# An antibody Fv against glycine cleavage system H protein

Target, from a Dehalococcoidia bacterium: MGEGEPTQTPHDLAYSNDHLWVRRDGGEALLGVTAFACDQLGEIVYVELPEAGTVLHQDEPFGVIESVKSVSDLFAPVSGLVVERNDAAVGAPEVIGQSPYGEGWLLRVSVGDEGEMDSLMDATTYRETFLGD

Starting Fv: VH: EVQLVQSGAEVKKPGASVKVSCKASGYTFTSYDMSWVRQAPGQRLEWMGYIGRFFGITKYNEKFTGRVTITRDTSASTAYMELSSLRSEDTAVYYCARDLLGRRKGANFAFDYWGQGTLVTVSS VL: DIQMTQSPSSLSASVGDRVTITCRASQDIDDYLNWYQQKPGKAPKLLLYYTDNLESGVPSRFSGSGSGTDYTLTISSLQPEDFATYFCQQYYKLRLTFGGGTKVEIK

The two are predicted to dock like this:
């Protein structure tokens, strides 16, 4: 995200209170960190993510992300089985902040509980909540 | 046993600042959001803002934006609220409160544990 | 901001009475509403969350209901320890506001 660009909140995504986005594709979903959160963090320098085959549970920690400012757990926006980890992001964590909705994705999961999607925010609600729209 | 223990009462003059601490124990501090809520004498409760478990990202009530700063020290399991440019109407009991995140389906901002409260008196 | 109007502002009741307290929101809050009890000099205590979910350790005589803009806290059989002030709190879109409270006094 470059200096001076408006913070993006794509309308095709769902968003958690812990600032992860979810992009659905059939029974699977991609997970990543929102542009808004990346703007708050500064430069991302490290990420630790579970391997494929790990089961995530909604609202539980699943990994670790570190910026130049601090470190935090990543909290699962939905339950599911990890089917793919973005090893490019593990090897070059700066991509998470540079392309949060593209190359900076974190995990692809097989969604375990479809009802959990109803607990997530749409883009309008996320923007109103955190960006003041 | 979950406990939130706040710093002691403060007496301040208008224009000063106050910083209230909230030390947490009995749970994993970084797994929960922490809110600050105040109550002026005879008035309703008023939410001031929170510090989120994800990287300590804060959200403030717009009424207090520019005057309130919420921080945490994760190594000390302690949250802080600092209110600047104090006025007499800031006289209140200030509470920290833990968010009940693990009971989903819109259950955020239900506060299951509260600190004992810190009286801040602003008088000239 | 979403205004929360509680009624009544106070009431007197006898042990064993059924007590009903109402909160009205200035707009639809989609069941994002919690209830608290507060005794003098004490921090609030969570009773119910998300309209009708009873918090652990809270007696079953407390219940919640409502939808849209109108929400109700009911105490089915008032006990001596229930005299307190009761507050609703909404959190629709993370914009928290509290009701003005209802003081329940035991006759």
């Amino acid at each position: 995200m470059g200096e001076g660009e408006p913070t993006q909140t794509p309308h095709d995504l769902a968003y958690s209170n812990d600032h992860l986005w979810v992009r659905r594709d059939g029974g699977e979903a991609l997970l990543g960190v929102t542009a808004f959160a990346c703007d708050q963090l500064g430069e991302i320098v490290y990420v630790e993510l579970p391997e494929a085959g790990t089961v995530l549970h909604q609202d539980e920690p699943f990994g670790v992300i570190e910026s130049v400012k601090s470190v935090s757990d990543l909290f699962a926006p939905v339950s599911g089985l990890v089917v793919e980890r973005n090893d490019a992001a593990v090897g070059a964590p700066e991509v998470i902040g540079q392309s949060p909705y593209g190359e900076g994705w974190l995990l692809r999961v097989s969604v375990g509980d479809e009802g959990e999607m109803d607990s997530l925010m749409d883009a309008t609600t996320y923007r109103e909540t955190f960006l003041g729209d | 046993e979950v406990q939130l223990v706040q710093s002691g009462a403060e007496v301040k003059k208008p224009g000063a600042s106050v910083k209230v601490s909230c030390k947490a124990s009995g749970y994993t501090f970084t797994s929960y959001d922490m809110s600050w809520v105040r109550q002026a004498p005879g008035q309703r409760l008023e939410w001031m803002g929170y510090i989120g478990r994800f990287f300590g990202i804060t959200k403030y009530n717009e009424k207090f934006t520019g005057r309130v700063t919420i921080t945490r020290d994760t190594s000390a399991s302690t949250a802080y609220m600092e209110l600047s440019s104090l006025r007499s109407e800031d006289t209140a009991v200030y509470y920290c409160a833990r968010d009940l995140l693990g009971r989903r389906k819109g259950a955020n901002f239900a506060f299951d544990y509260w600190g004992q409260g810190t009286l801040v008196t602003v008088s000239s | 901001d979403i205004q929360m109007t509680q009624s009544p502002s106070s009431l007197s009741a006898s042990v064993g009475d059924r007590v009903t307290i109402t909160c009205r929101a200035s707009q639809d809050i989609d069941d994002y509403l919690n209830w608290y009890q507060q005794k003098p000099g004490k921090a609030p205590k969570l009773l119910l969350y998300y309209t009708d979910n009873l918090e652990s350790g809270v007696p079953s005589r407390f219940s919640g209901s409502g939808s849209g803009t109108d929400y109700t806290l009911t105490i089915s059989s008032l006990q001596p320890e229930d005299f307190a002030t009761y507050f609703c709190q909404q959190y629709y879109k993370l914009r928290l506001t509290f009701g003005g409270g209802t003081k329940v006094e035991i006759k």

The site combined an acidic loop patch (Asp18, Asp59, Glu60), a largely hydrophobic pocket (His19, Val33, Ala37, Leu41, Ile65, Leu74) and a helix bearing Thr125, Thr129 and Phe130. Binder residues are marked VH or VL, and unmarked residues are the target's. Numbering is sequential along each chain.

All structures and outcomes here were computed, and none was tested experimentally. Each trial was compared with the template, the best design up to that point.

## CDR-H2 and its neighbours

Trial 1, VH p.Arg53Leu + p.Phe54Leu + p.Arg104Pro, gave a large predicted loss, with no reliable pose. VH Arg53 had formed salt bridges with Asp18 and Asp59, which leucine cannot do. VH Phe54 had filled the pocket, and VH Arg104 had only grazed Gln58. The swaps' separate effects were unresolved.

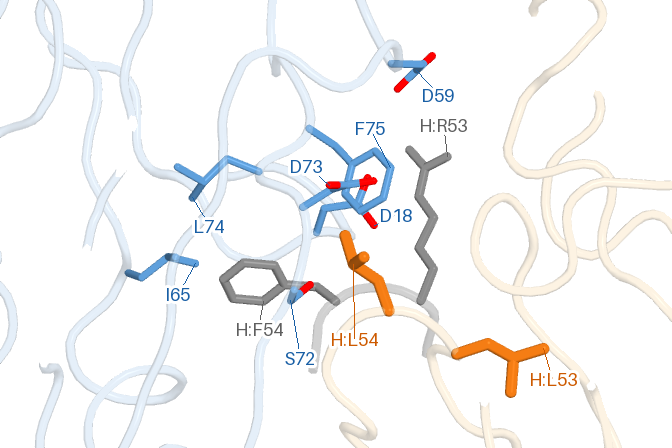
VH p.Arg53Leu + p.Phe54Leu overlaid near Asp18, Asp59 and Leu74, with old side chains gray, new ones orange and target residues blue. Throughout, dashed lines are the polar contacts of just the one model drawn; only those that persist from model to model count as bonds in the text.

In trial 2, VH p.Phe55Arg + p.Lys105Tyr, predicted affinity decreased sharply, and the binder could not be placed confidently. VH Phe55 had rested on Leu41, Ile65 and Val71, a nonpolar surface likely to disfavor a charge. VH Lys105 had merely brushed Gly115 and Asp118.

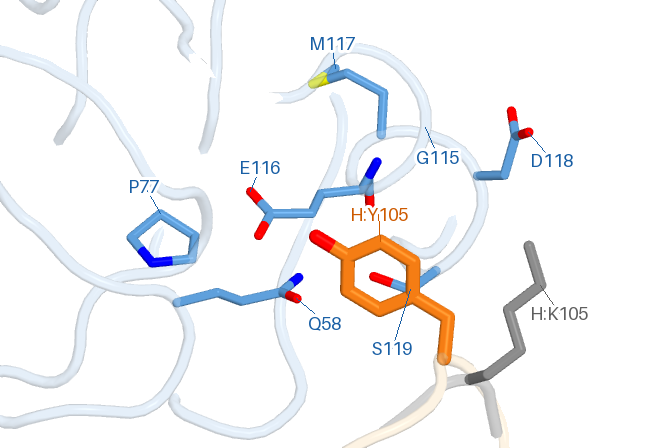
VH p.Lys105Tyr overlaid near Gly115 and Asp118.

Trial 3 combined VH p.Arg53Leu + p.Thr58Pro + VL p.Lys93Ser for another large predicted loss. No dependable pose emerged. Besides removing the arginine, it shortened VL Lys93, which had lain against Thr125 and Glu128. VH Thr58 had no stable contact, though proline could have strained its loop.

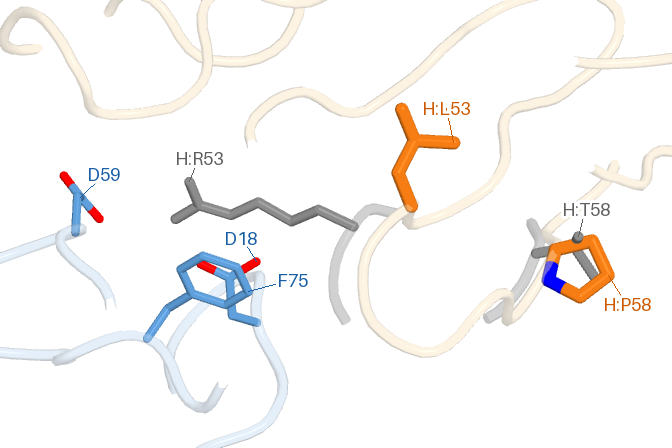
VH p.Arg53Leu + p.Thr58Pro overlaid near Asp18, Asp59 and Phe75.

Trial 4 tested VH p.Phe54Leu alone, and predicted affinity fell steeply. The phenylalanine had reached His19, Val33, Ile65 and Leu74, whereas leucine lay against Asp18, Asp73 and Phe75. The binder shifted, and VH Phe55 picked up His19 and Ala37. VH Arg53 lost its packing on Asp18 and its hydrogen bond to the Asp59 backbone, a plausible source of the loss.

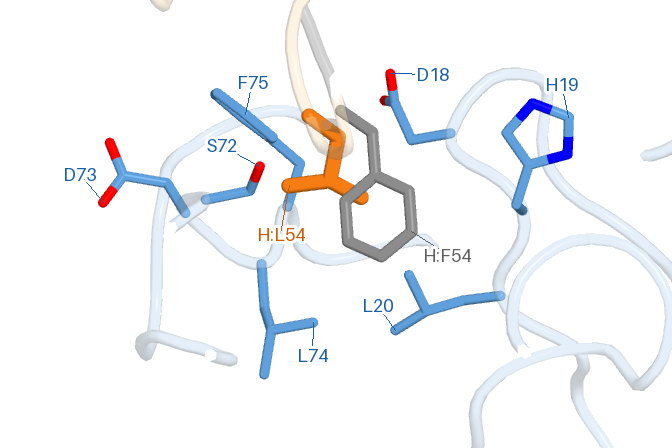
VH p.Phe54Leu among Asp18, His19, Asp73 and Phe75.

## CDR-H3 at the rim

Trial 5, VH p.Gly106Arg + p.Asn108Tyr, produced a predicted gain and became the template. Where glycine had made no lasting contact, VH Arg106 hydrogen-bonded to the Asp118 backbone. VH Tyr108 skimmed Asn17, as the asparagine had, and also Ser119. The longer side chains may have extended the interface, but neither was tested alone.

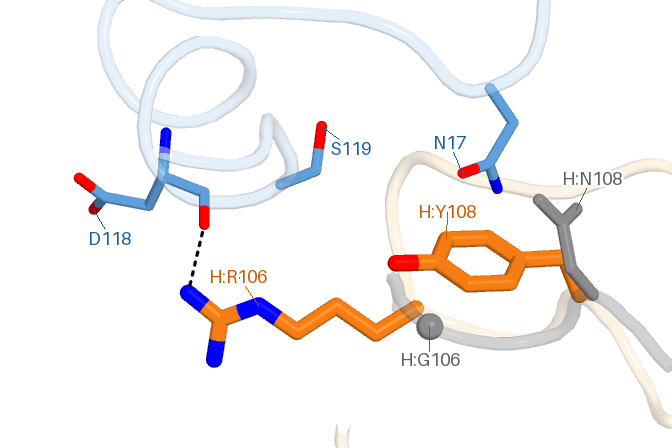
VH p.Gly106Arg + p.Asn108Tyr beside Asn17, Asp118 and Ser119.

## The pocket and the acidic patch

Trial 6 repeated VH p.Phe54Leu on the new template, again with a large predicted loss. This time no trustworthy pose remained, so the CDR-H3 swaps had not made leucine an acceptable substitute for the ring in the pocket.

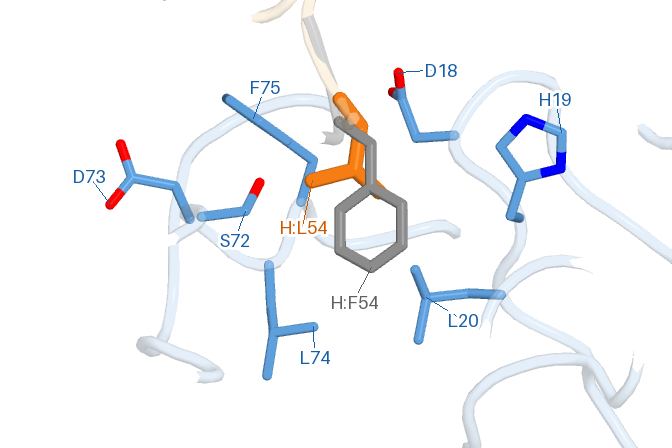
VH p.Phe54Leu near His19, Ser72 and Leu74.

With VH p.Phe54Ala in trial 7, predicted affinity increased, and the swap was carried forward. Alanine touched only Asp18 and Phe75. VH Phe55 left Ser70 and Val71 and took over His19, Val33 and Ala37. Leucine had prompted a similar move, so that alone did not explain the gain. Perhaps a methyl group let the neighbouring ring settle in without disturbing VH Arg53, whereas branched leucine neither filled the pocket nor stayed out of the way.

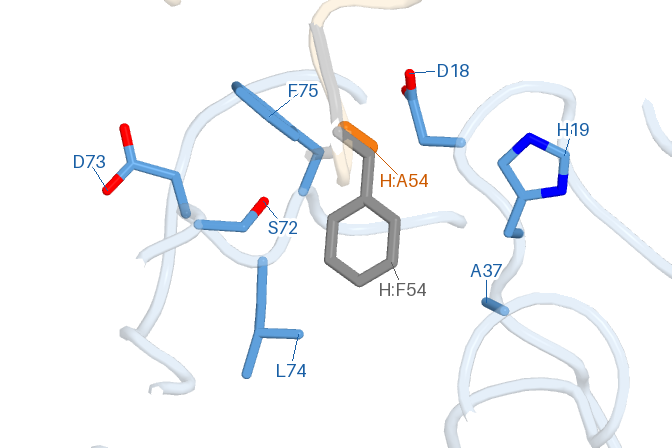
VH p.Phe54Ala near Asp18, His19, Ala37 and Phe75.

A large predicted loss followed VH p.Arg53Tyr + VL p.Leu94Val in trial 8, and the pose became uncertain. Tyrosine removed the charge facing Asp18 and Asp59, while valine shortened a side chain that had packed against Thr129 and Phe130.

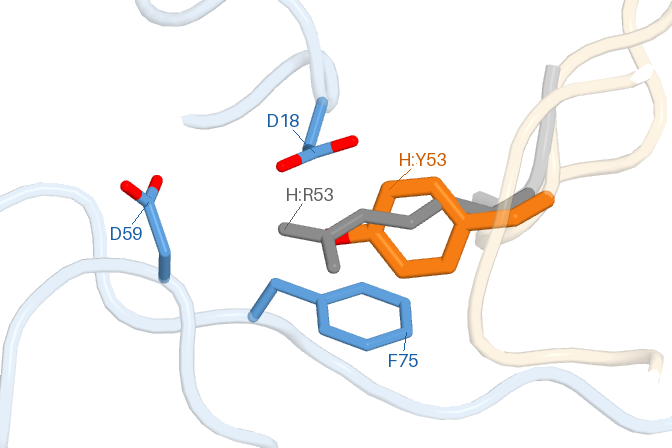
VH p.Arg53Tyr overlaid near Asp18, Asp59 and Phe75.

Trial 9 isolated VH p.Arg53Tyr, and predicted affinity again dropped heavily, with no credible pose. This swap was therefore damaging enough without the valine. A ring might pack on Phe75, but it could not replace the salt bridges.

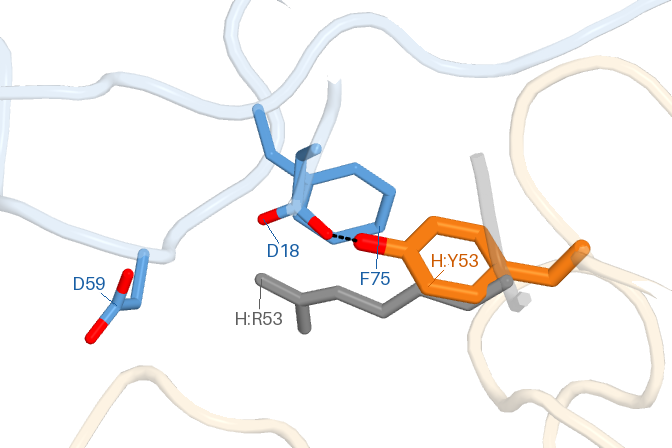
VH p.Arg53Tyr beside Asp18, Asp59 and Phe75.

Trial 10, VH p.Arg103Tyr + VL p.Tyr32Glu, left predicted affinity essentially unchanged and was not kept. VH Arg103 had packed on Asn17 and paired with Asp18 and Asp59, while its replacement made no consistent contact. VL position 32 stayed clear of the target throughout. These salt bridges thus seemed more dispensable than those of VH Arg53.

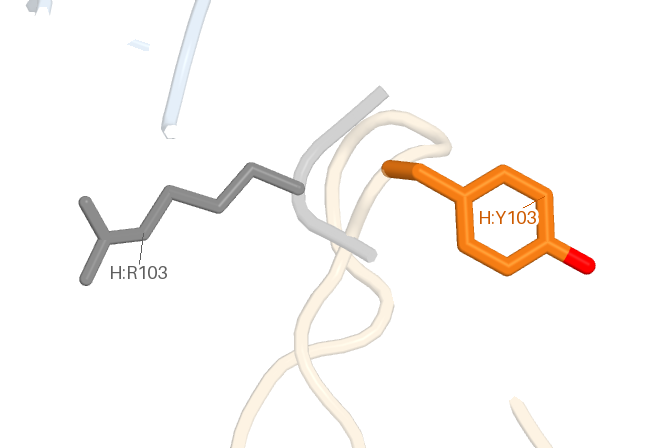
VH p.Arg103Tyr, with no target residue close enough to be drawn.

In trial 11, VH p.Arg53Asn caused a large predicted loss and left the binder without a settled position. Asparagine can donate hydrogen bonds but is short and neutral, so polarity alone appeared insufficient for the aspartates.

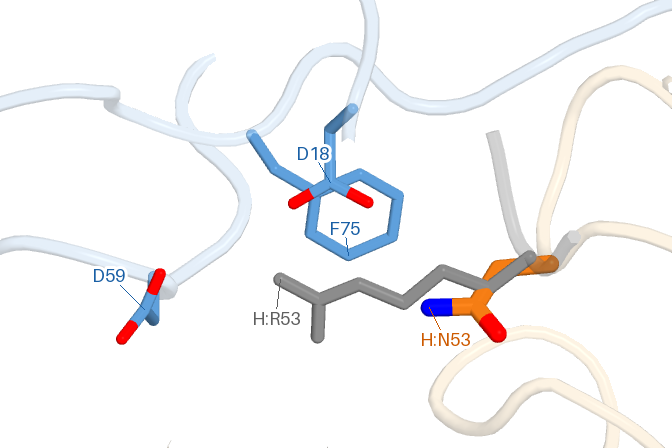
VH p.Arg53Asn overlaid near Asp18, Asp59 and Phe75.

Trial 12 introduced VH p.Phe55Tyr + p.Arg103Ile + VL p.Leu94Pro, and predicted affinity decreased greatly. No reliable pose was found. VH Phe55 had been enclosed by Val33, Ala37, Leu41 and Leu74, where a hydroxyl might lack a partner. The other swaps removed a charge at the acidic patch and the leucine against Phe130, so the cause remained ambiguous.

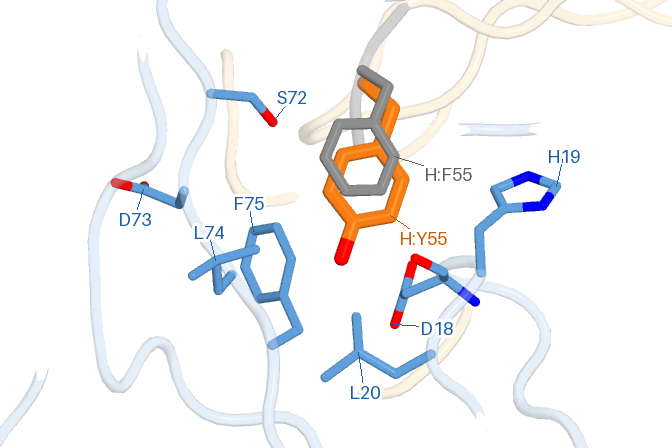
VH p.Phe55Tyr overlaid near His19, Ser72 and Leu74.

For VH p.Arg53Tyr + p.Arg106Asp, trial 13, the predicted loss was large and the pose unresolved. VH Arg106 had by then only brushed Asp118, and aspartate there could have been repelled. The tyrosine had already caused a large loss alone, so little could be learned about the second swap.

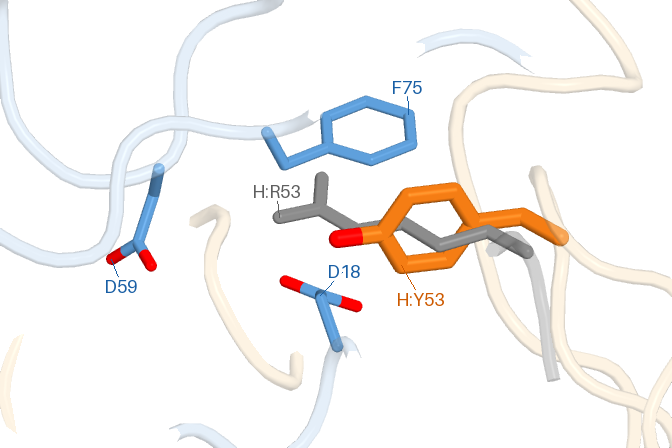
VH p.Arg53Tyr laid onto the template's pose near Asp18 and Asp59.

Trial 14, VH p.Phe55His + VL p.Leu94Tyr, also brought a steep predicted loss, without a convincing pose. Histidine offered the pocket a smaller, more polar ring, and tyrosine may have crowded Thr129 and Phe130. Either could have been responsible.

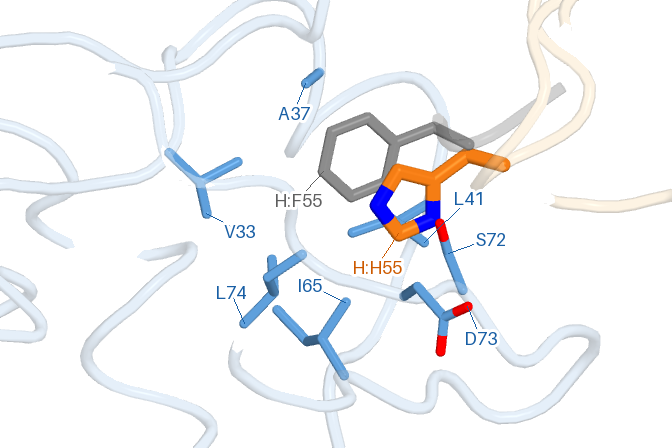
VH p.Phe55His overlaid among Val33, Ala37, Leu41 and Ile65.

Predicted affinity decreased sharply with VH p.Arg53Ala in trial 15. Alanine retained only the contact with Phe75. The binder shifted, and VH Arg103 moved onto Phe75, losing Asn17 and its salt bridge to Asp59. Together with the other replacements, this suggested that VH Arg53 anchored the pose through its charge and reach.

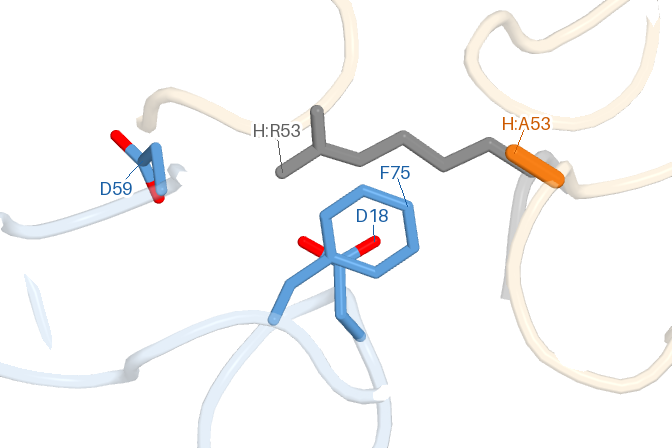
VH p.Arg53Ala beside Asp18, Asp59 and Phe75.

## The loops around Asp18 and Asp59

Trial 16, VH p.Leu101Asn + p.Arg103Tyr + VL p.Tyr32Glu, yielded a predicted gain, and all three swaps entered the template. It differed from trial 10 only by VH Asn101, which therefore made the difference in this combination. The leucine had made no stable contact, and asparagine only grazed Asp18 and Asp59, so the benefit was probably indirect. A polar residue beside the acids may have let CDR-H3 reseat: VH Tyr103 now packed on Glu60, VH Tyr108 packed against and hydrogen-bonded to Asp59, and VH Lys105 formed a salt bridge with Asp113. VL Glu32 remained out of contact.

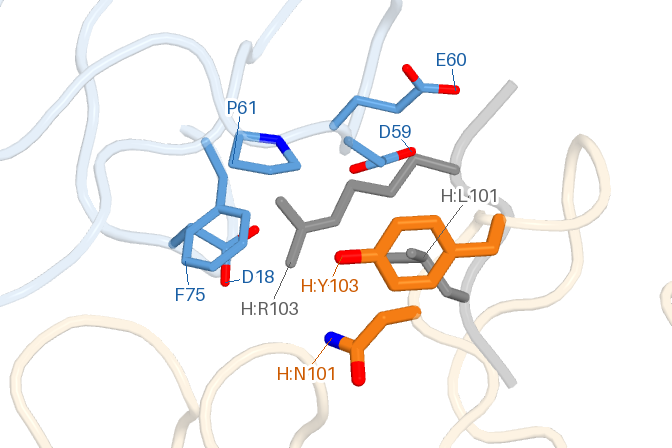
VH p.Leu101Asn + p.Arg103Tyr near Asp18, Asp59 and Glu60.

Trial 17, VH p.Tyr50Asn + p.Ala54Gln + p.Tyr103His, resulted in a large predicted loss. VH Gln54 kept alanine's contacts and added a hydrogen bond to the Asp73 backbone. However, VH Asn50 lost the light contact with Asn17 and Phe130, and VH His103 no longer reached Glu60. VH Lys105 parted from Asp113, and VH Tyr108 left Asp59 for Asn17. The loosening of CDR-H3 probably outweighed the new bond, though no single swap could be blamed.

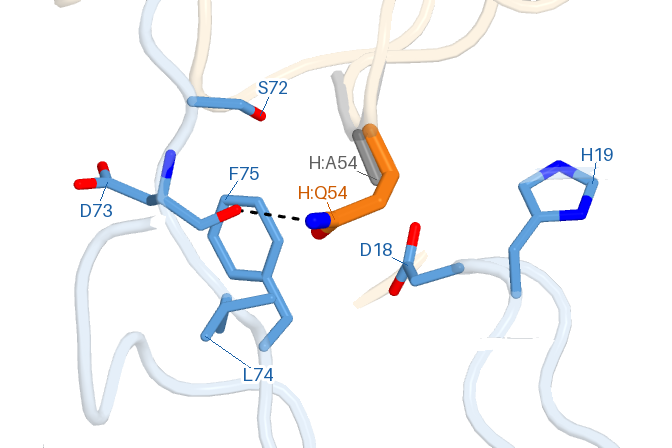
VH p.Ala54Gln near Asp18, Asp73 and Phe75.

## What the target asks of a binder

The best design came from trial 16, with a confidently modelled interface and a large predicted gain over the start. It carried VH p.Phe54Ala + p.Leu101Asn + p.Arg103Tyr + p.Gly106Arg + p.Asn108Tyr + VL p.Tyr32Glu.

Final Fv: VH: EVQLVQSGAEVKKPGASVKVSCKASGYTFTSYDMSWVRQAPGQRLEWMGYIGRAFGITKYNEKFTGRVTITRDTSASTAYMELSSLRSEDTAVYYCARDLNGYRKRAYFAFDYWGQGTLVTVSS VL: DIQMTQSPSSLSASVGDRVTITCRASQDIDDELNWYQQKPGKAPKLLLYYTDNLESGVPSRFSGSGSGTDYTLTISSLQPEDFATYFCQQYYKLRLTFGGGTKVEIK

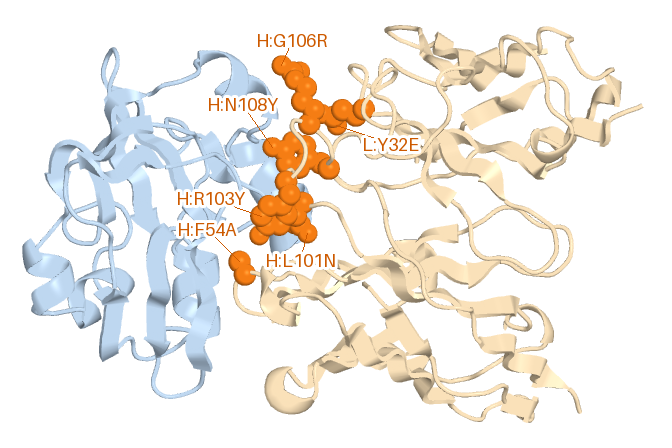
The final complex, with the target pale blue, the binder pale orange and the changed side chains as orange spheres.

The predictions favored a long, positive side chain at VH 53, with arginine pairing with Asp18 and hydrogen-bonding to the Asp59 backbone. The pocket suited phenylalanine at VH 55, with small alanine beside it at VH 54 and VH Ile57 against Phe36 and Ala37. In CDR-H3, the favored combination was polar VH Asn101, tyrosines at VH 103 and 108 against Glu60 and Asp59, and VH Lys105 facing Asp113. VL Leu94 supplied hydrophobic contact with Thr129 and Phe130.

The clearest things to avoid were neutral residues at VH 53 and leucine at VH 54. Polar or charged replacements at VH 55 and changes at VL 94 also accompanied large predicted losses, although they were only tried alongside other swaps.